Target, an AAA-ATPase: MTNLPKAYNELVSLLLTEDDRVKFEWAIGAVFNGGPPNIVIIHGGAGSGKSTLLNIVRKVLMAPTRVNYAPRVVFQHDGYFETDQDTYVFAANNNPDNGFEPGAIHIFTTGDRVPVNKHYVLMEQINSEIAPVAEHCIDVYRNNDFQENNR

Starting minibinder, 90 residues: HMSKKERKKLKKLREGFEDLLEEMEEAKEQGSGEDPQEMVIEFLQEFDADEDILQMFQDDLQEVQENNPNFDPKNYDHMMFFIEAFLDRL

The two are predicted to dock like this:
């Protein structure tokens, strides 16, 4: 029996629309399943939750799951910089002029600010939910053909 | 627009906090006995952070402490959760 990811659901629902949340979860699942896409860019201004979303990715990818796959993953906080095609990239971008990267999944925060105390509390609670979140993302990837449906 | 120098300095600050988080995780796993509050203070002193960023860090930490009576700045997990929330402000 796994715990429901209540704190995770609350935080990501504040930071992302339902459509962009599916992209976010699908992108994490791609890493676990070893599939495309390999470039994810999260857009938003300061205080919009970009670093929080990247930290969630980092925590989830470290979780013990049934999938034993460890690709190269990098996190970029100052916009996207080109890497090789064998590396998964999760990048945060606050510069609207840095918009387009072909083949990347683009995720946009809602722009709603989350007060620092609520951030802290949710991050504390999310730490006990990491494994269920990882398993959820694996399932999202396996059960969806997101790229074809979102062309 | 921020200058190239300002962007480079901010990038290095974010990278420094990420390194600090890794150091805290290692210290916790090794049972080193280091004080995570002192680790943060030493990092901020060495980094020569902008006064505005230092004030924002102090104000945010005070808000978290006031609203979370169980918050312990000597607890690695508590301090790391705060730093993670703070990083989003940069």
């Amino acid at each position: 029996m796994t715990n429901l990811p209540k704190a995770y659901n609350e935080l990501v629902s504040l930071l992302l629309t339902e459509d962009d949340r599916v992209k976010f979860e699908w992108a994490i699942g791609a890493v676990f399943n070893g599939g495309p896409p390999n470039i994810v860019i999260i857009h938003g201004g300061a205080g919009s939750g970009k670093s929080t979303l990247l930290n969630i990715v980092r925590k989830v990818l470290m979780a013990p799951t049934r999938v034993n796959y460890a690709p190269r993953v990098v996190f970029q906080h100052d916009g996207y910089f080109e890497t090789d095609q064998d590396t998964y990239v999760f990048a945060a971008n606050n510069n609207p002029d840095n918009g387009f990267e072909p083949g990347a999944i683009h995720i946009f925060t809602t722009g709603d600010r989350v007060p620092v105390n609520k951030h802290y509390v949710l991050m504390e609670q999310i730490n006990s939910e990491i494994a269920p979140v990882a398993e959820h993302c694996i399932d999202v990837y396996r059960n969806n053909d997101f790229q074809e449906n979102n062309r | 627009h921020m200058s190239k120098k300002e962007r480079k300095k901010l990038k290095k600050l974010r990278e420094g906090f990420e390194d600090l988080l890794e150091e805290m995780e290692e210290a916790k796993e090794q049972g080193s006995g280091e004080d995570p509050q002192e680790m943060v203070i030493e990092f901020l002193q060495e980094f020569d952070a902008d006064e505005d960023i230092l004030q924002m860090f102090q104000d945010d930490l005070q808000e978290v402490q006031e609203n979370n009576p169980n918050f312990d700045p000597k607890n690695y997990d508590h301090m790391m959760f705060f730093i993670e929330a703070f990083l989003d402000r940069l």

The site on the target includes a loop running into a helix (A46 to K59), a strand and loop (F75 to D78), and a second helical face (V116 to N127). The binder meets it mainly with helices 1, 3 and 4. All structures and binding outcomes here come from computation, not measurement.

Every mutation is in the binder. Each mutant is built on and compared with the reference, the best design so far, initially the starting sequence.

## Mutant 1

Q: True or false: N68S/F82Y is predicted to bind less tightly than the reference.

A: True. Originally, loop residue N68 hydrogen-bonds to target N117, and both it and F82 of helix 4 rest against target Y120. The mutant cannot be placed reliably, so its contacts are unknown and neither mutation can be singled out. The reference stands.

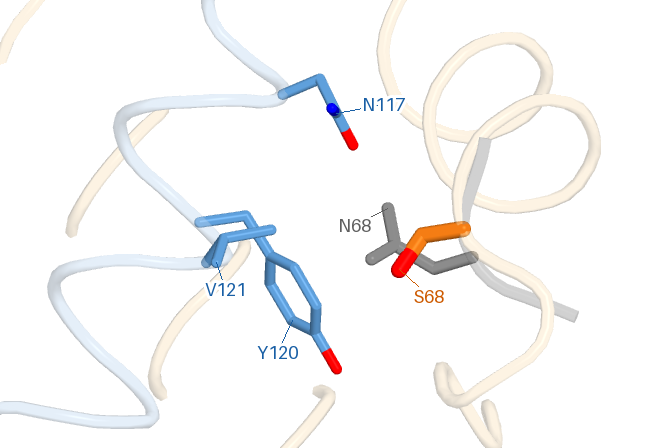
N68S overlaid on the reference pose near target N117, Y120 and V121, with the old side chain gray, the new orange and target residues blue. Each close-up shows one of several predicted models, with close polar atoms joined by dashes; some don't hold up in repeat predictions, and the text doesn't count them.

## Mutant 2

Q: Does E18F favour or disfavour predicted binding?

A: It favours binding. In helix 1, E18 hydrogen-bonds to target H77, whereas phenylalanine lies against H77 and S51. Covering this surface with a ring seems worth more than the lost bond. E18F is carried forward.

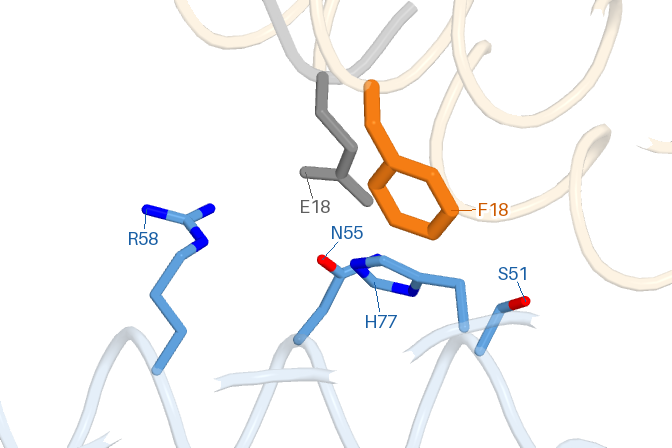
E18F with target S51, N55, R58 and H77.

## Mutant 3

Q: Does E15R undermine what the reference does well?

A: No, it is predicted to keep pace. Arginine removes a like-charge pairing between helix 1 and target D78 but only grazes that residue, so the repulsion was probably minor. The reference stays.

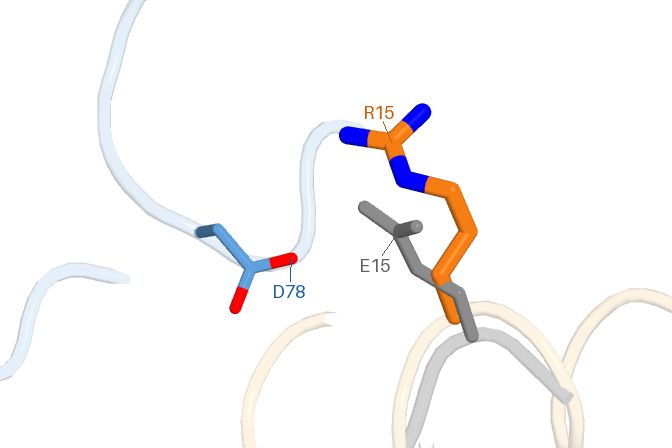
E15R beside target D78.

## Mutant 4

Q: Would H78N tighten or loosen the modelled grip?

A: Neither, likely. Both side chains merely skim target Y120 and E124 from helix 4. A salt bridge appears elsewhere, from binder E22 to target R58, without evident benefit. H78 remains.

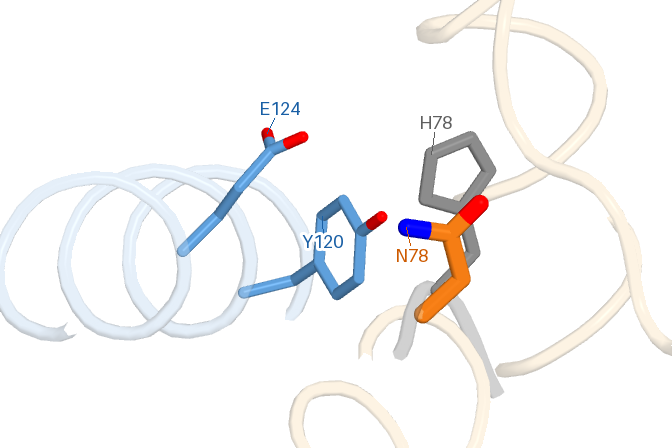
H78N with target Y120 and E124.

## Mutant 5

Q: In which direction does E15K/F81T push predicted binding?

A: Upward. K15 removes the like charge near target D78 while hardly reaching it. In helix 4, T81 keeps phenylalanine's packing against target Y120, M123 and E124, and hydrogen-bonds to N127. The neutral E15R result points toward F81T, but neither mutation is tested alone. Both are kept.

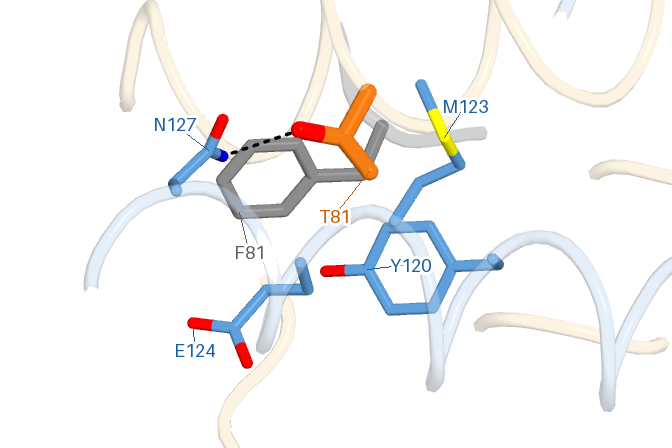
F81T with target Y120, M123, E124 and N127.

## Mutant 6

Q: True or false: D60M is expected to bind less tightly than the reference.

A: True. Either side chain leans from helix 3 onto target V116. Binder A85 loses touch with target Y120, while binder R89 gains contacts with target V114 and V116. These shifts do not clearly explain the decline. D60 stays.

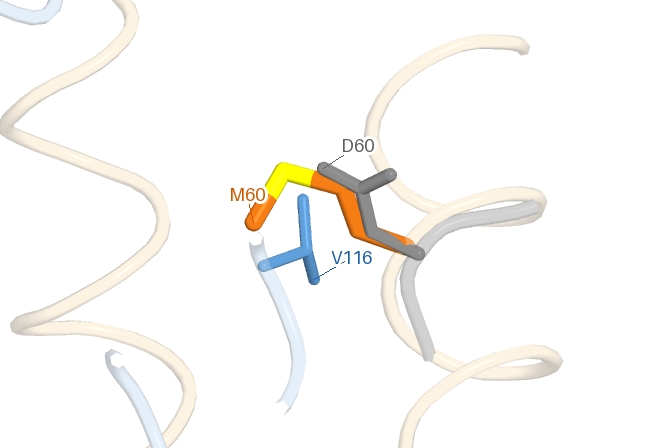
D60M beside target V116.

## Mutant 7

Q: Does H78K favour or disfavour binding in the model?

A: It does neither. Histidine only brushes target Y120, while lysine forms a salt bridge with E124. An ion pair at the rim may gain little over contact with water. The reference is unchanged.

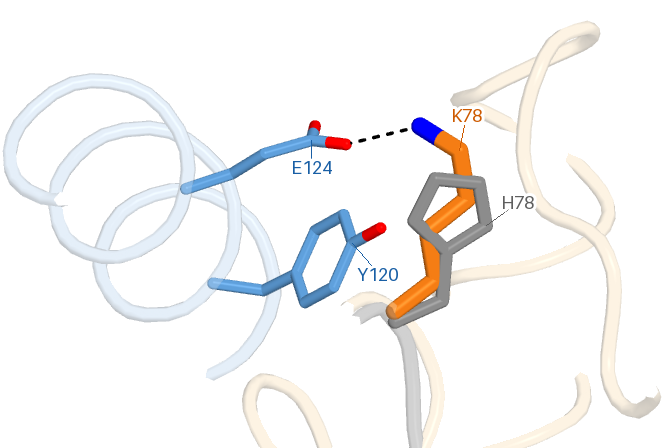
H78K with target Y120 and E124.

## Mutant 8

Q: Does A85V undermine the reference's predicted hold?

A: No, it builds on it greatly. From helix 4, alanine touches target H119 and Y120; valine also reaches M123, plausibly filling a hydrophobic gap. Binder D88 gains hydrogen bonds to target T52 as well. A85V joins the reference.

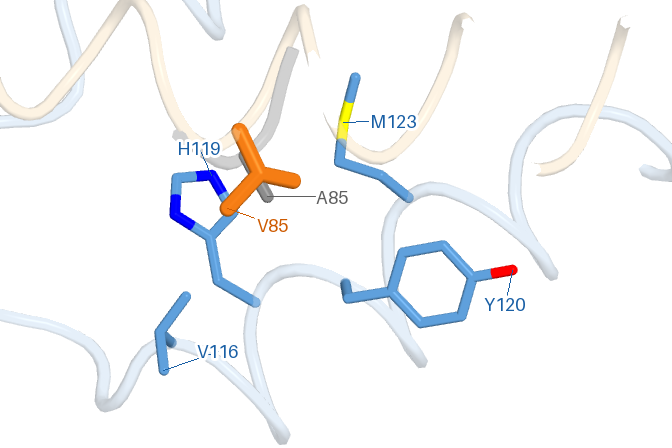
A85V with target V116, H119, Y120 and M123.

## Mutant 9

Q: Would T81W be expected to tighten or loosen the grip?

A: Loosen it, by a lot. Tryptophan still meets target Y120, E124 and N127, but gives up threonine's packing on M123 and its hydrogen bond to N127. The double ring is probably too bulky to sit well here. T81 is retained.

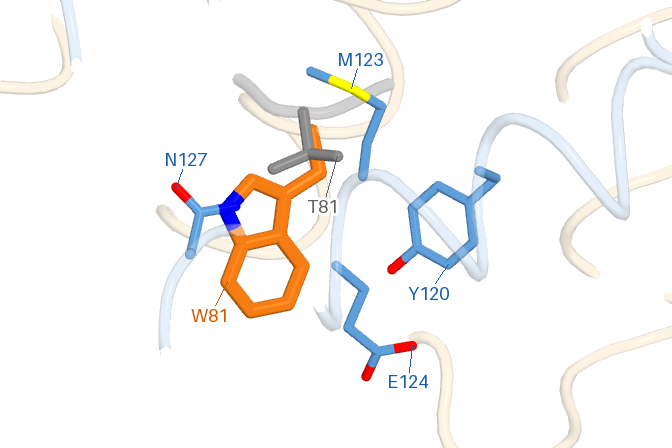
T81W with target Y120, M123, E124 and N127.

## Mutant 10

Q: In which direction does H78N push predicted binding on the present reference?

A: Nowhere; it stays put again. Histidine skims target Y120 and E124, and asparagine only Y120, so there is little to lose. The reference holds.

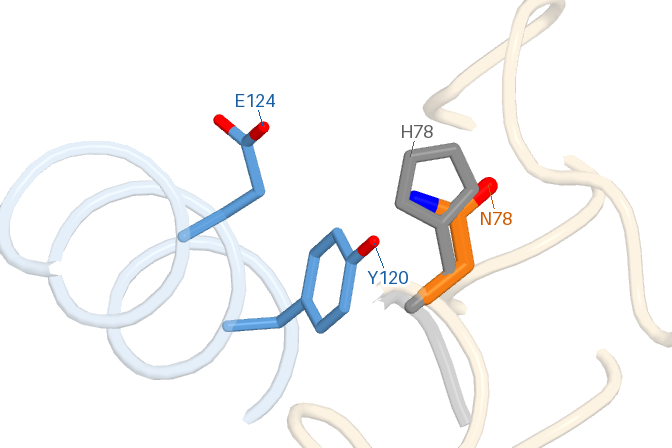
H78N near target Y120 and E124.

## Mutant 11

Q: True or false: L87Q binds less tightly than the reference in the model.

A: False; it binds more tightly. Leucine in helix 4 scarcely reaches target S51. Glutamine packs against it and hydrogen-bonds to N55, so an amide appears to suit this polar patch. Binder F18 also settles against target L54 and F75, although binder D88 loses a bond to target T52. L87Q is adopted.

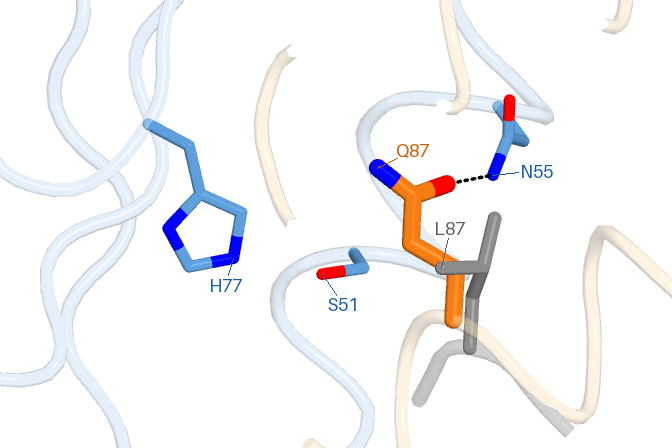
L87Q with target S51, N55 and H77.

## Mutant 12

Q: Does R14Y favour or disfavour computed binding?

A: It disfavours binding. From helix 1, arginine lies against target H77 and N94 and forms a salt bridge with D78. Tyrosine keeps H77 and reaches S51 and A92, but cannot pair charges. Binder D88 also loses bonds to target S48 and K50, so the cost may be partly indirect. R14 stays.

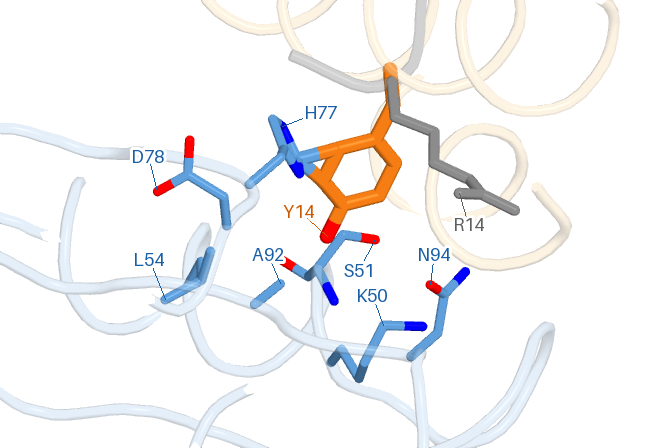
R14Y with target K50, S51, L54, H77, D78, A92 and N94.

## Mutant 13

Q: Does D88M undermine the reference's predicted binding?

A: Yes, severely. Near the end of helix 4, D88 hydrogen-bonds along the target backbone from G47 to S51 and forms a salt bridge with K50. This glycine-rich stretch has the pattern of an ATPase phosphate-binding loop, a natural home for negative charge. Methionine still touches G47 and H119 and bonds to S51 through its backbone, but the carboxylate network is gone, probably explaining the drop. D88 remains.

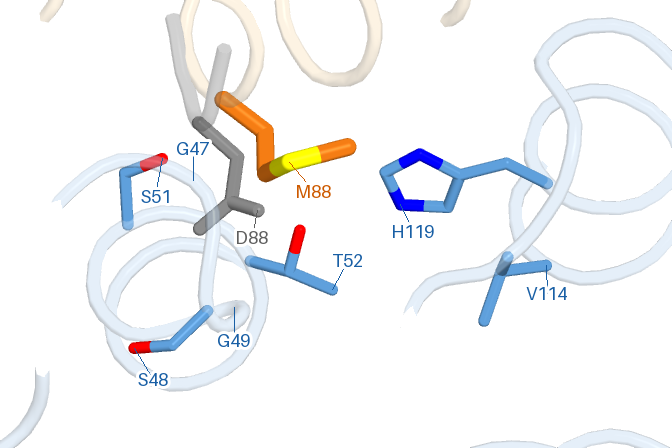
D88M with target G47, S48, G49, S51, T52, V114 and H119.

## Mutant 14

Q: Would T81I tighten or loosen the predicted grip?

A: Neither, likely. Isoleucine keeps threonine's packing on target Y120, M123 and E124 without the hydrogen bond to N127. Both are branched near the backbone, suggesting that shape matters more than that bond. The reference keeps T81.

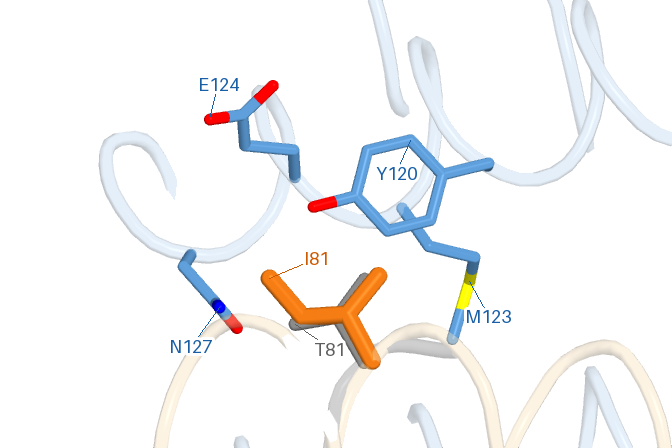
T81I with target Y120, M123, E124 and N127.

## Mutant 15

Q: In which direction does H78Y/V85Y push modelled binding?

A: Downward. Y78 packs against target E124, where histidine only grazed Y120. Y85 keeps target H119 but trades valine's Y120 and M123 for V116, and binder D88 loses its salt bridge to target K50. Given the tolerance seen at binder position 78, crowding at 85 is the likelier cause, though it is not isolated. Neither mutation is kept.

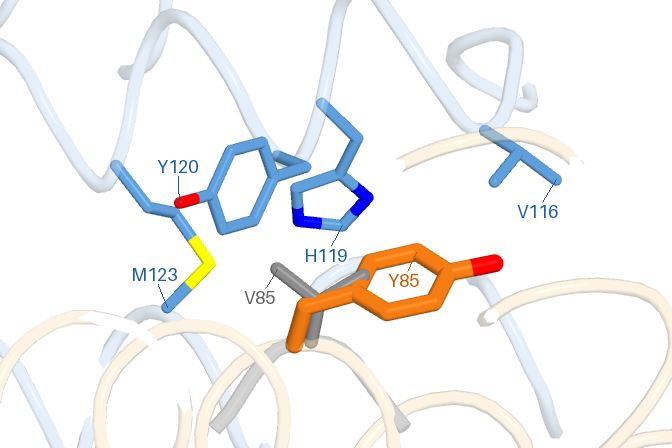
V85Y with target V116, H119, Y120 and M123.

## Mutant 16

Q: True or false: E84P/R89H is predicted to bind less tightly than the reference.

A: True. In helix 4, E84 forms salt bridges with target R58 and K59 and touches N55 and M123. Proline meets only T52 and N55, and may distort the helix. H89 rests on target V116 as arginine did. That implicates E84P, though the two change together. The reference stands.

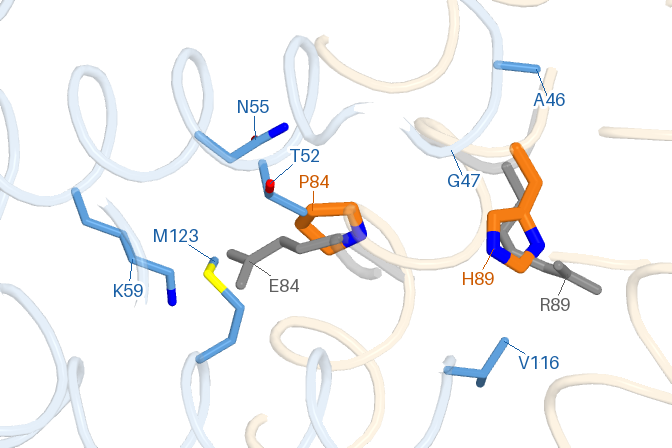
E84P/R89H with target A46, G47, T52, N55, K59, V116 and M123.

## Mutant 17

Q: Does L21W/V85A favour or disfavour predicted binding?

A: It strongly disfavours binding. In helix 1, tryptophan lies against target R58 just as leucine does. Alanine at 85 surrenders target M123, and binder D88 loses bonds to target S48 and K50. Undoing the large gain from A85V could account for this, leaving the effect of L21W unknown. Both are dropped.

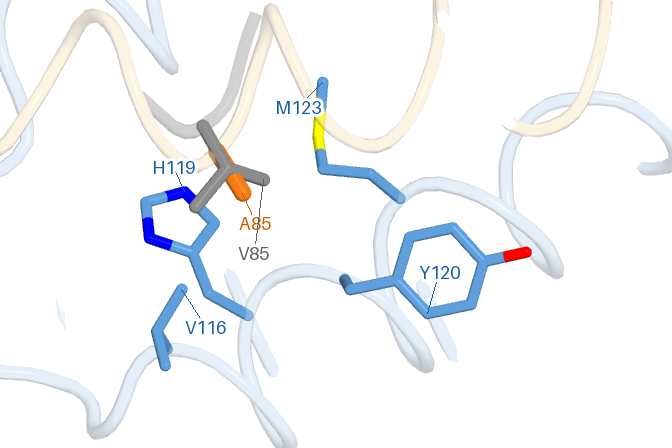
V85A with target V116, H119, Y120 and M123.

## What the target wants

The best design is mutant 11, carrying E15K/E18F/F81T/A85V/L87Q. It is predicted to bind far better than the start, with a confidently modelled interface.

Final sequence: HMSKKERKKLKKLRKGFFDLLEEMEEAKEQGSGEDPQEMVIEFLQEFDADEDILQMFQDDLQEVQENNPNFDPKNYDHMMTFIEVFQDRL

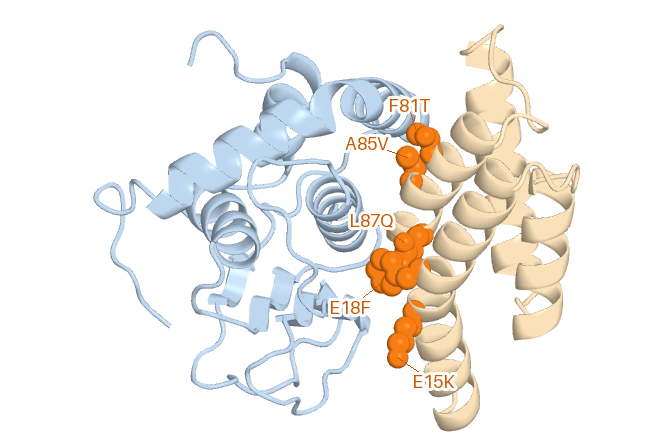
The final complex, with the target pale blue, the binder pale orange and side chains that differ from the start as orange spheres.

The predictions favour an interface built on binder helix 4. It needs a carboxylate at 88 for the target's G47 to S51 stretch, and a small branched hydrophobe at 85 against H119, Y120 and M123. Threonine or isoleucine serves at 81, glutamine at 87 reaches target N55, and glutamate at 84 probably helps by pairing with target R58 and K59.

On helix 1, they favour phenylalanine at 18 against target L54 and F75, and arginine at 14 beside target D78. Binder N68 and F82 are worth preserving around target Y120, though they were only changed together. Positions 15 and 78 look tolerant.

The models argue against removing the charge at 88 or 14, tryptophan at 81, alanine at 85 and methionine at 60. Tyrosine at 85 and proline at 84 are also suspect, on the weaker evidence of double mutants.